# Tuning a minibinder against a Fulvivirga cupin

The target is an FdtA/QdtA family cupin domain-containing protein from Fulvivirga.

Target sequence: MEPHIIHLKTSAGKGGELSVIDEGQLPFQVKRSYWIYNLKEDAQRGGHVHLNSDRILVCLQGEAQVKLRNRQGEEWNFTLNDPGKVLYFPQQFWIDMTCMQGSIMMALTSCSYAEDKLETDWDKFCSL

Starting binder sequence: MDEEEAREALEEAVEAAEERGDRTVVREEDGRTYYLAPAGKDIFVLFSISKDGSKLTIAIYVR

Predicted structure:
């Protein structure tokens, strides 16, 4: 499956906006979630591939530019700036990301931290 | 979970967290466990999971 945006059901109420990920909506079972926040300047993140885990990325606040590449060098590019529009990408996609200062990013993953396998060498990833 | 149910659970969890000065609240109701994770000043993520752990819903609330 290729990387793509999943559009969440979103509604506005007097108290705020609600976006929901319902059971079965994601193409994997979530095992881990984490946040990255308090970014003090525009941040470059990524420079690696998750060999065995699928991911959802959510921009809860701010903006992120995400580049994903497979081992053949094909590119997918996304702008994330809406909590109701989340990015899915499967394992075996190299990620590079630039986050605007003050952004809050959330990740949902299919692996625990201990089980997640990363590769940080681009040439090694491409020869696998 | 339907929208009204998710919104009610979220609003109750946020109110409880603010009353206690606590940023994370765990609550059990009607066979589900609710975990509130504050993610920013007016940004909350609510995880709702069934008792057997098999059914997970995630709500993102921006106040």
């Amino acid at each position: 499956m290729e990387p793509h945006i999943i559009h969440l059901k979103t509604s506005a109420g007097k108290g705020g906006e609600l976006s929901v990920i319902d059971e079965g909506q994601l193409p994997f079972q979530v095992k881990r979630s984490y946040w990255i926040y308090n970014l003090k300047e525009d941040a470059q993140r990524g420079g690696h591939v998750h060999l065995n885990s699928d991911r959802i990325l959510v921009c809860l606040q701010g903006e992120a530019q995400v580049k994903l590449r497979n081992r053949q060098g094909e590119e997918w590019n996304f702008t994330l700036n809406d909590p109701g529009k989340v990015l899915y990408f499967p394992q075996q996609f190299w990620i590079d990301m630039t986050c605007m200062q003050g952004s809050i990013m959330m990740a949902l993953t299919s692996c625990s931290y201990a089980e997640d396998k990363l590769e940080t060498d681009w040439d090694k990833f491409c020869s696998l | 979970m339907d929208e009204e149910e998710a919104r009610e659970a979220l609003e109750e969890a946020v109110e409880a967290a603010e009353e206690r000065g606590d940023r994370t609240v765990v609550r059990e109701e009607d066979g589900r466990t609710y975990y509130l994770a504050p993610a920013g000043k007016d940004i909350f993520v609510l995880f709702s999971i069934s008792k057997d752990g098999s059914k997970l819903t995630i709500a993102i609330y921006v106040r």

All structures and binding outcomes described here are computed predictions, not measurements.

## Trial 1: R7S, I43Y, R63W

The starting binder serves as the first working design. Its R7, in helix 1, hydrogen-bonds to target S11 and the G16 backbone and lies against L18. Binder I43, in strand 3, rests on target L60 and Q61, while the terminal R63 grazes target G15 and G16.

The predicted comparison favors the working design, which is kept. The variant cannot be placed reliably on the target. Serine may be too short to replace arginine, or tyrosine too bulky at 43, but the swaps cannot be judged separately.

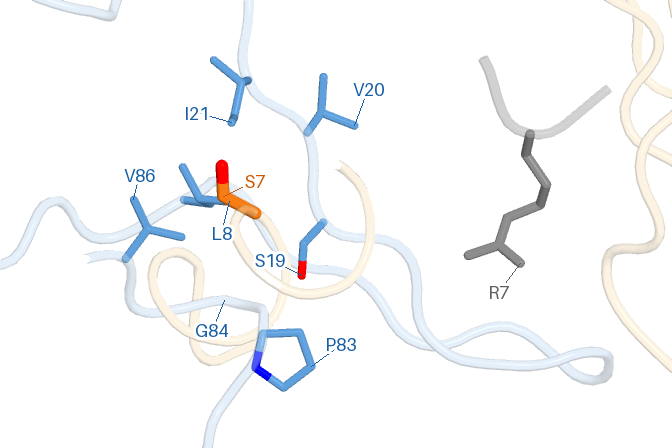
R7S, with the variant laid onto the earlier pose, shows the old side chain in gray, the new in orange, and target residues including S19, V20 and I21 in blue. Dashes in these pictures mark polar contacts in a single prediction; only those that persist from model to model count as bonds in the text.

## Trial 2: E3M, T57P

Binder E3, in helix 1, lies against target S11 and hydrogen-bonds to it. Binder T57, in strand 4, only brushes target V20 through E23.

With these swaps in place, predicted binding is much stronger, and the variant becomes the working design. M3 extends along target K9, T10, S11 and V20, and P57 nestles against target S33 and L108. Both probably bury more nonpolar surface, outweighing lost hydrogen bonds, though their shares of the gain are unknown.

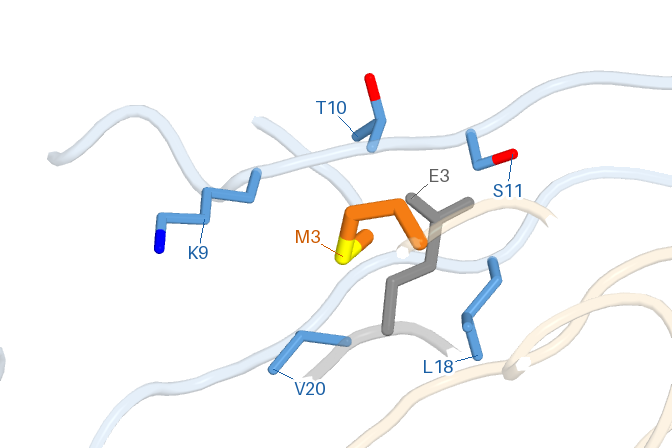
E3M is shown with target K9, T10, S11, L18 and V20.

## Trial 3: V14I, G40S, K41E

Binder V14, in helix 1, and K41, in a loop, make no lasting contact with the target. Binder G40, in strand 2, grazes target I104.

Modelled binding strength seems higher, so all three swaps join the working design. S40 lightly touches target Q61 and I104, while I14 and E41 stay out of contact. Elsewhere, binder V45 reaches target L60, P57 reaches target M106, and Y61 hydrogen-bonds to the target G16 backbone. The benefit may be indirect, through slightly better seating.

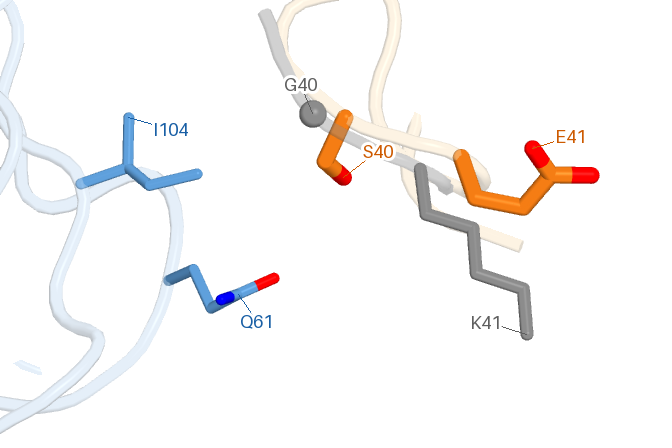
G40S and K41E are shown with target Q61 and I104.

## Trial 4: A6M, I43F, V45E

Binder A6, in helix 1, brushes target L18. In strand 3, binder I43 rests on target L60 and Q61, and V45 sits against target W35, L60 and M106.

These swaps would probably compromise binding severely, and they are dropped. No dependable bound arrangement emerges. V45E is a likely culprit, since burying a charge among hydrophobic side chains is costly, though the larger residues at 6 and 43 may contribute.

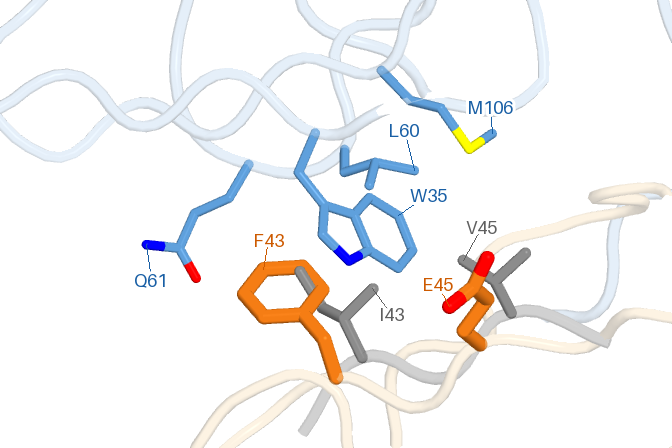
V45E and I43F are shown near target W35, L60, Q61 and M106, with the variant laid onto the earlier pose.

## Trial 5: E11P, R32A, Y61F

Binder E11, in helix 1, grazes target G15 and G16, and R32, in strand 2, grazes target E23. Binder Y61, in strand 4, hydrogen-bonds to the target G15 and G16 backbone and lies over G16, E17 and L18.

We would expect this variant to bind much more weakly, so the working design stands. P11 and A32 make no steady contact. F61 covers similar surface but, lacking the hydroxyl, loses the hydrogen bonds. That loss, a helix disrupted by proline, or both could be responsible.

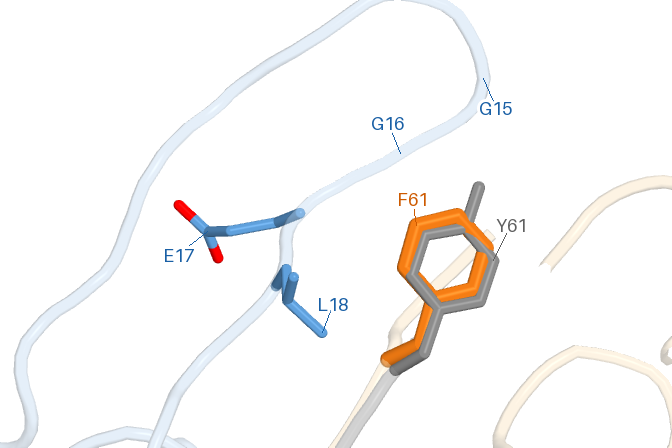
Y61F is shown with target G15, G16, E17 and L18.

## Trial 6: R7M, P57Y

Binder R7 hydrogen-bonds to target S11 and runs along S11, A12 and L18. Binder P57 sits against target S33, M106 and L108.

In predicted binding, the advantage goes to the working design, which is retained. M7 touches target S11, G13 and L18 but loses the hydrogen bond. Y57 meets target V20 instead of proline's partners, suggesting that a large side chain does not fit where the compact ring did.

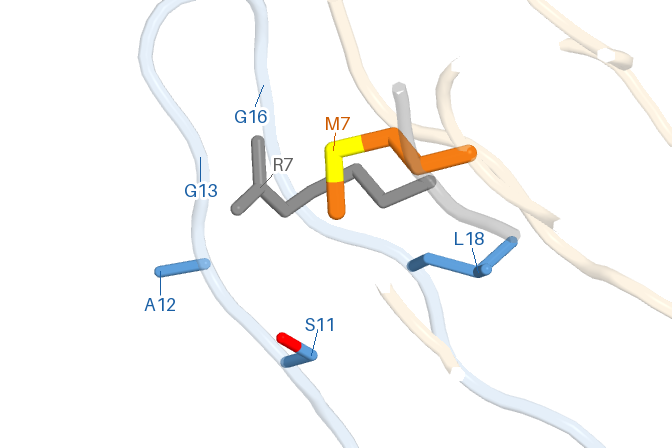
R7M is shown with target S11, A12, G13, G16 and L18.

## Trial 7: P57R, R63E

Binder P57 again starts against target S33, M106 and L108, with binder R63 skimming target G15 and G16.

With this pair, computed binding is far weaker, and neither swap is kept. E63 remains peripheral. R57 forms a salt bridge with target E23 but gives up proline's contacts, and binder R7 loses its hold on target S11 and A12. The salt bridge apparently cannot repay the lost packing.

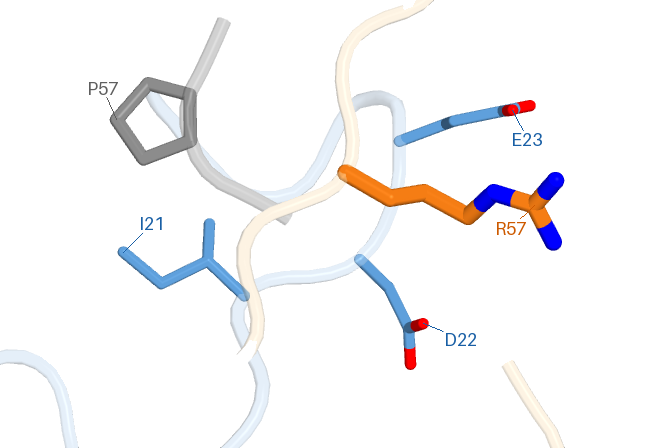
P57R is shown with target I21, D22 and E23, with the old binder laid onto the new pose.

## Trial 8: E4Q, I60V, R63M

Binder E4, in helix 1, grazes target S11, and binder R63 grazes target G15 and G16. Binder I60, in strand 4, pairs its backbone with target S19 and presses its side chain against target L60, P83 and M106.

Predicted binding strength is far lower, leaving the working design unchanged. Q4 loses touch and M63 stays marginal. V60 keeps the backbone pairing and target L60 but no longer reaches P83 or M106. Valine is one carbon smaller and probably underfills this hydrophobic site.

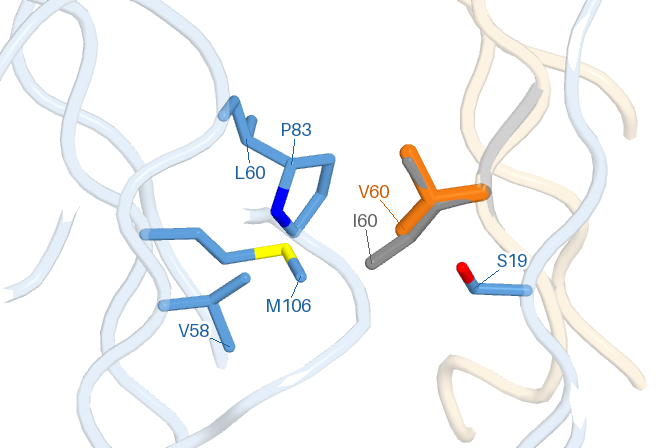
I60V is shown with target S19, V58, L60, P83 and M106.

## Trial 9: R7Y, L56F, P57F

Binder R7 engages target S11, A12 and L18. In strand 4, binder L56 touches target V30, and P57 touches target S33, M106 and L108.

Making these swaps would probably impair binding greatly, so they are set aside. Y7 hydrogen-bonds to the target S11 and G13 backbone, and F56 adds backbone hydrogen bonds to target E23 and packing with E23 and L26. F57, like Y57 earlier, trades proline's partners for target V20, which may outweigh those additions.

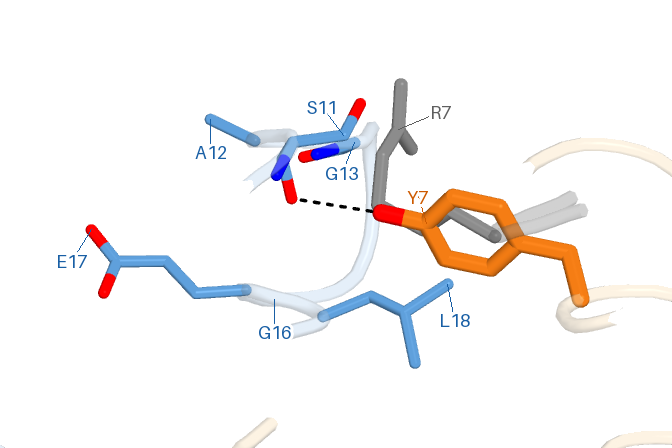
R7Y is shown with target S11, A12, G13, G16, E17 and L18.

## Trial 10: M3F, R32Y, L56V

Binder M3 lies along target K9, T10, S11 and V20. Binder R32 brushes target E23, and L56 touches target V30.

The variant is expected to bind much more weakly and is discarded. F3 keeps methionine's partners and adds target L18, V56 still meets target V30, and Y32 has no steady partner. These local changes explain little. Farther away, binder A39 loses its backbone hydrogen bond to target Y37 and binder I60 loses target M106, hinting at poorer seating.

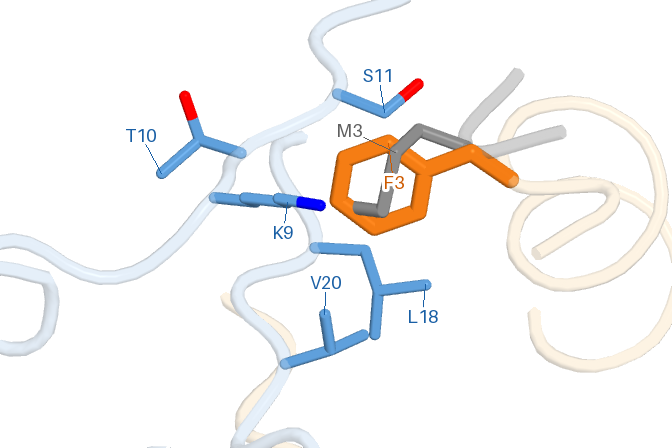
M3F is shown with target K9, T10, S11, L18 and V20.

## Trial 11: R7F, R32K, I60T

Binder R7 hydrogen-bonds to target S11, and R32 skims target E23. Binder I60 fills the space by target L60, P83 and M106.

The predicted comparison strongly favors the working design, which stays. The model finds no trustworthy placement for the variant. Phenylalanine cannot supply arginine's side-chain hydrogen bond, and threonine puts a small polar group in a hydrophobic site, so either could be damaging.

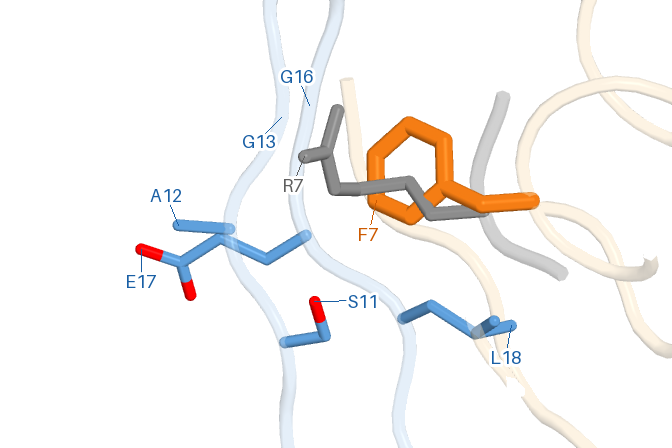
R7F is shown with target S11, A12, G13, G16, E17 and L18.

## Trial 12: D22E, I43V, S50K

Binder D22, in a loop, and S50, in strand 3, have no stable target partners. Binder I43 rests on target L60 and Q61.

With these swaps, predicted binding is stronger, and all three enter the working design. E22 stays out of contact, K50 brushes target V30, and V43 touches its old partners only lightly. Binder S40 now hydrogen-bonds to target Q61, and binder I60 reaches target I21. A smaller residue at 43 may let its neighbors settle closer, consistent with the poorer results of variants carrying aromatics there.

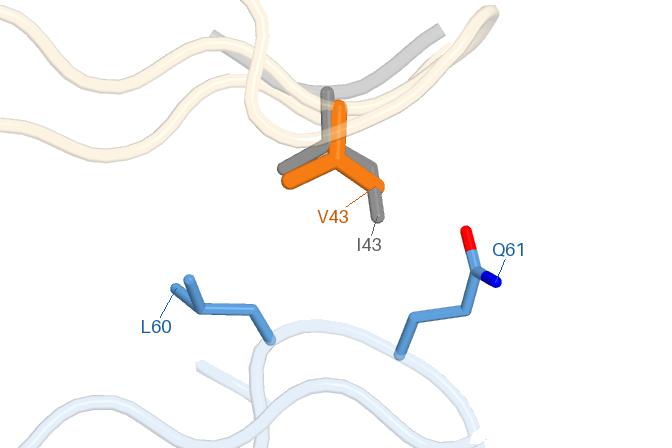
I43V is shown with target L60 and Q61.

## Trial 13: M3I, A39L

Binder M3 spans target K9, T10, S11 and V20. Binder A39, in strand 2, touches target W35 and makes a backbone hydrogen bond to Y37.

Modelled binding strength seems lower, so the working design holds. I3 keeps methionine's partners. L39 still touches target W35 but loses the Y37 bond, and binder V45 parts from W35. Leucine may crowd the tryptophan, although M3I could also contribute.

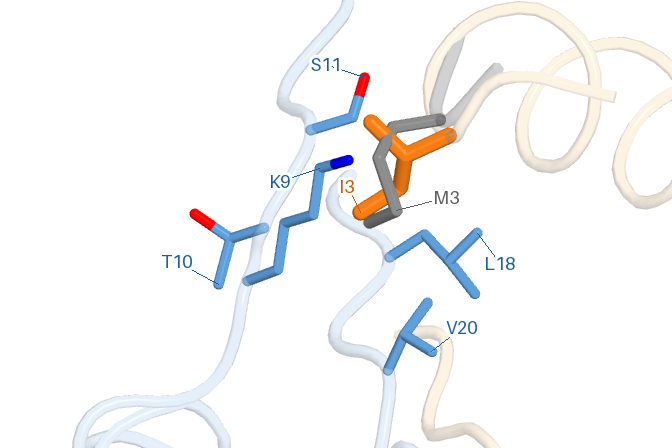
M3I is shown with target K9, T10, S11, L18 and V20.

## Trial 14: E4D, I58V

Binder E4 grazes target S11, and I58, in strand 4, pairs its backbone with target I21.

These swaps would probably leave binding about the same, and they are not adopted. D4 gains a hydrogen bond to target S11 with no evident benefit. V58 keeps the pairing, suggesting that this position contributes mainly through its backbone.

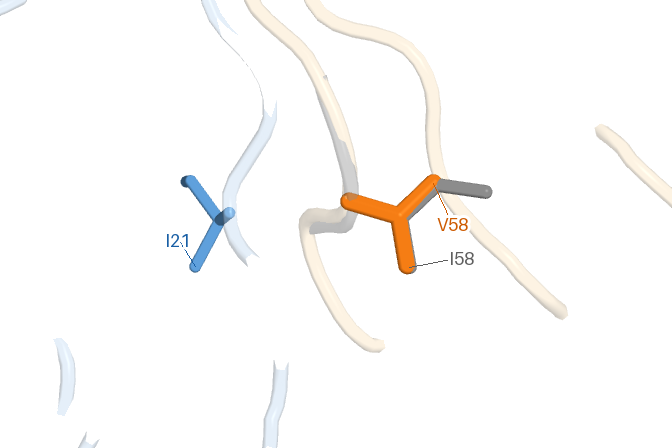
I58V is shown with target I21.

## Trial 15: L10F, I60V, Y61L

Binder L10, in helix 1, touches target L18, and binder I60 contacts target I21, L60, P83 and M106. Binder Y61 covers target G16 through L18 and hydrogen-bonds to the G15 and G16 backbone.

We would expect much weaker binding, and the working design remains. F10 still meets target L18. V60 loses target I21 and M106, while L61 keeps only target L18 and neither hydrogen bond. Shrinking these neighbors probably loosens strand 4's grip.

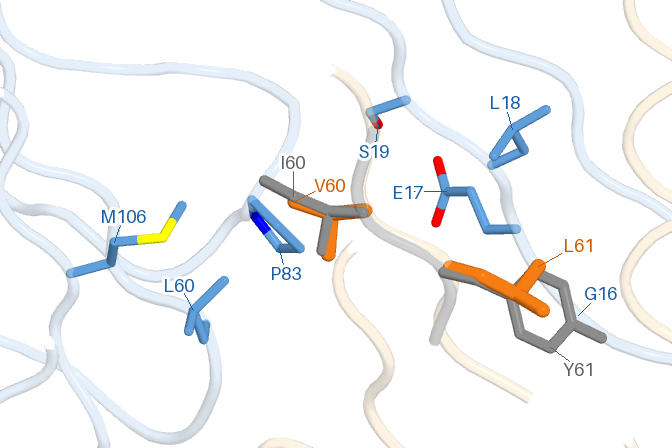
I60V and Y61L are shown with target G16, E17, L18, S19, L60, P83 and M106.

## Trial 16: M3F, I60L, Y61H

Binder M3 lies along target K9 through S11 and V20. Binder I60 occupies the hydrophobic site by target M106, and Y61 bonds to the target G15 and G16 backbone.

The working design has a large predicted advantage and is kept. The variant settles into no convincing position. Leucine branches differently from isoleucine, and histidine has less reach than tyrosine, but no single cause can be identified.

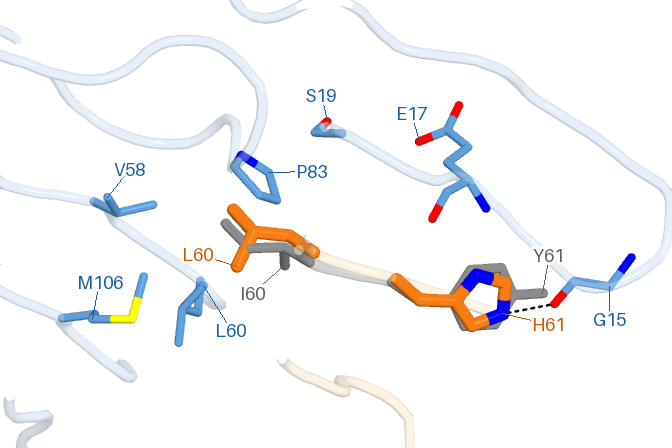
I60L and Y61H are shown with target G15, E17, S19, V58, L60, P83 and M106.

## Trial 17: M3V, K55Y, Y61L

Binder M3 contacts target K9 through S11 and V20, and K55, in strand 4, skims target S33. Binder Y61 lies over target G16 through L18.

With these swaps, computed binding is far weaker, so none is retained. V3 and Y55 make only glancing contacts. L61 touches target G16 and L18 without hydrogen bonding, and binder R7 loses its packing against target S11 and A12. Shorter side chains at 3 and 61 likely weaken the hold on this stretch.

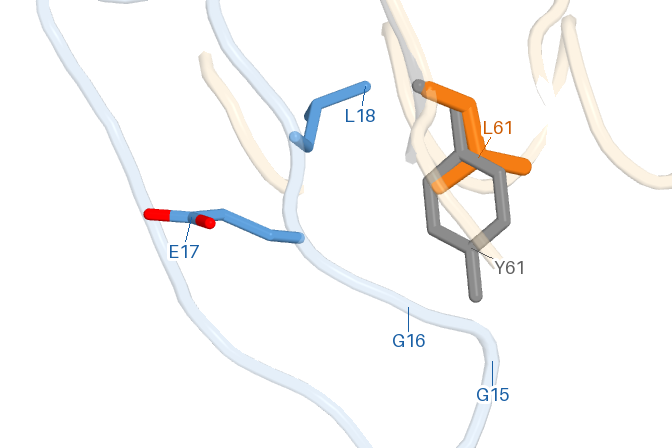
Y61L is shown with target G15, G16, E17 and L18.

## Trial 18: A39W, Y61N

Binder A39 touches target W35 and bonds to Y37 through its backbone. Binder Y61 both packs and hydrogen-bonds along target G15 through L18.

Predicted binding strength is far lower, and the working design is unchanged. The binder shifts on the target. W39 touches target W35, L60 and I104 but loses the Y37 bond. N61 hydrogen-bonds to the target G15 and E17 backbone but lacks the ring's packing. Added bulk at 39 may force the shift, with asparagine too small to resist it.

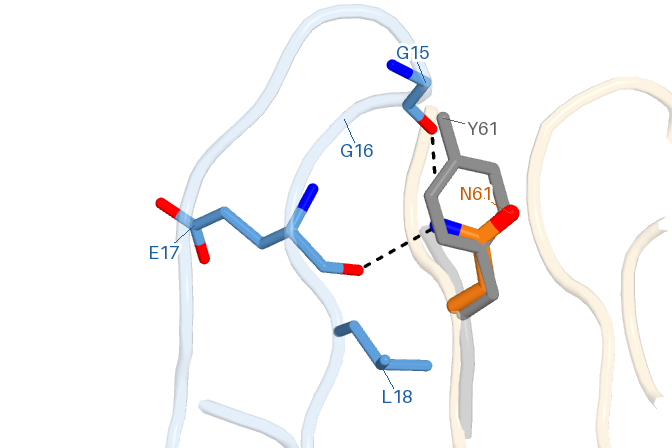
Y61N is shown with target G15, G16, E17 and L18.

## What this target wants from a binder

The best design comes from trial 12 and carries E3M, V14I, D22E, G40S, K41E, I43V, S50K and T57P. It has a confidently modelled interface and is predicted to bind far better than the starting binder.

Final sequence: MDMEEAREALEEAIEAAEERGERTVVREEDGRTYYLAPASEDVFVLFSIKKDGSKLPIAIYVR

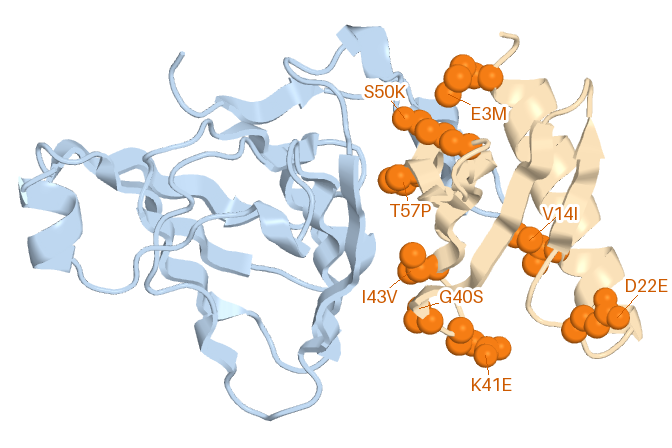
The final complex shows the target in pale blue, the binder in pale orange, and side chains that differ from the start as orange spheres.

Every trial combines swaps, so preferences at single positions are inferences. The predictions favor a binder strand that extends the target's sheet, with binder I58, I60 and V62 pairing their backbones with target I21, S19 and E17. Along that strand, they favor compact proline at 57, isoleucine at 60 to fill the site by target L60 and M106, and tyrosine at 61, which supplies both a ring and a hydroxyl beside target G15 through L18.

On the binder's helix, they favor a long, flexible hydrophobic residue at 3 and arginine at 7, both engaging target S11 and its neighbors. Near target W35, L60 and Q61, they favor small binder side chains: alanine at 39, serine at 40, and valine at 43 and 45.

The predictions argue against charge at binder position 45, bulk at 39, 43 or 57, smaller or differently branched residues at 60, and replacements for R7 or Y61. New peripheral contacts do not appear to compensate for disturbing this central fit.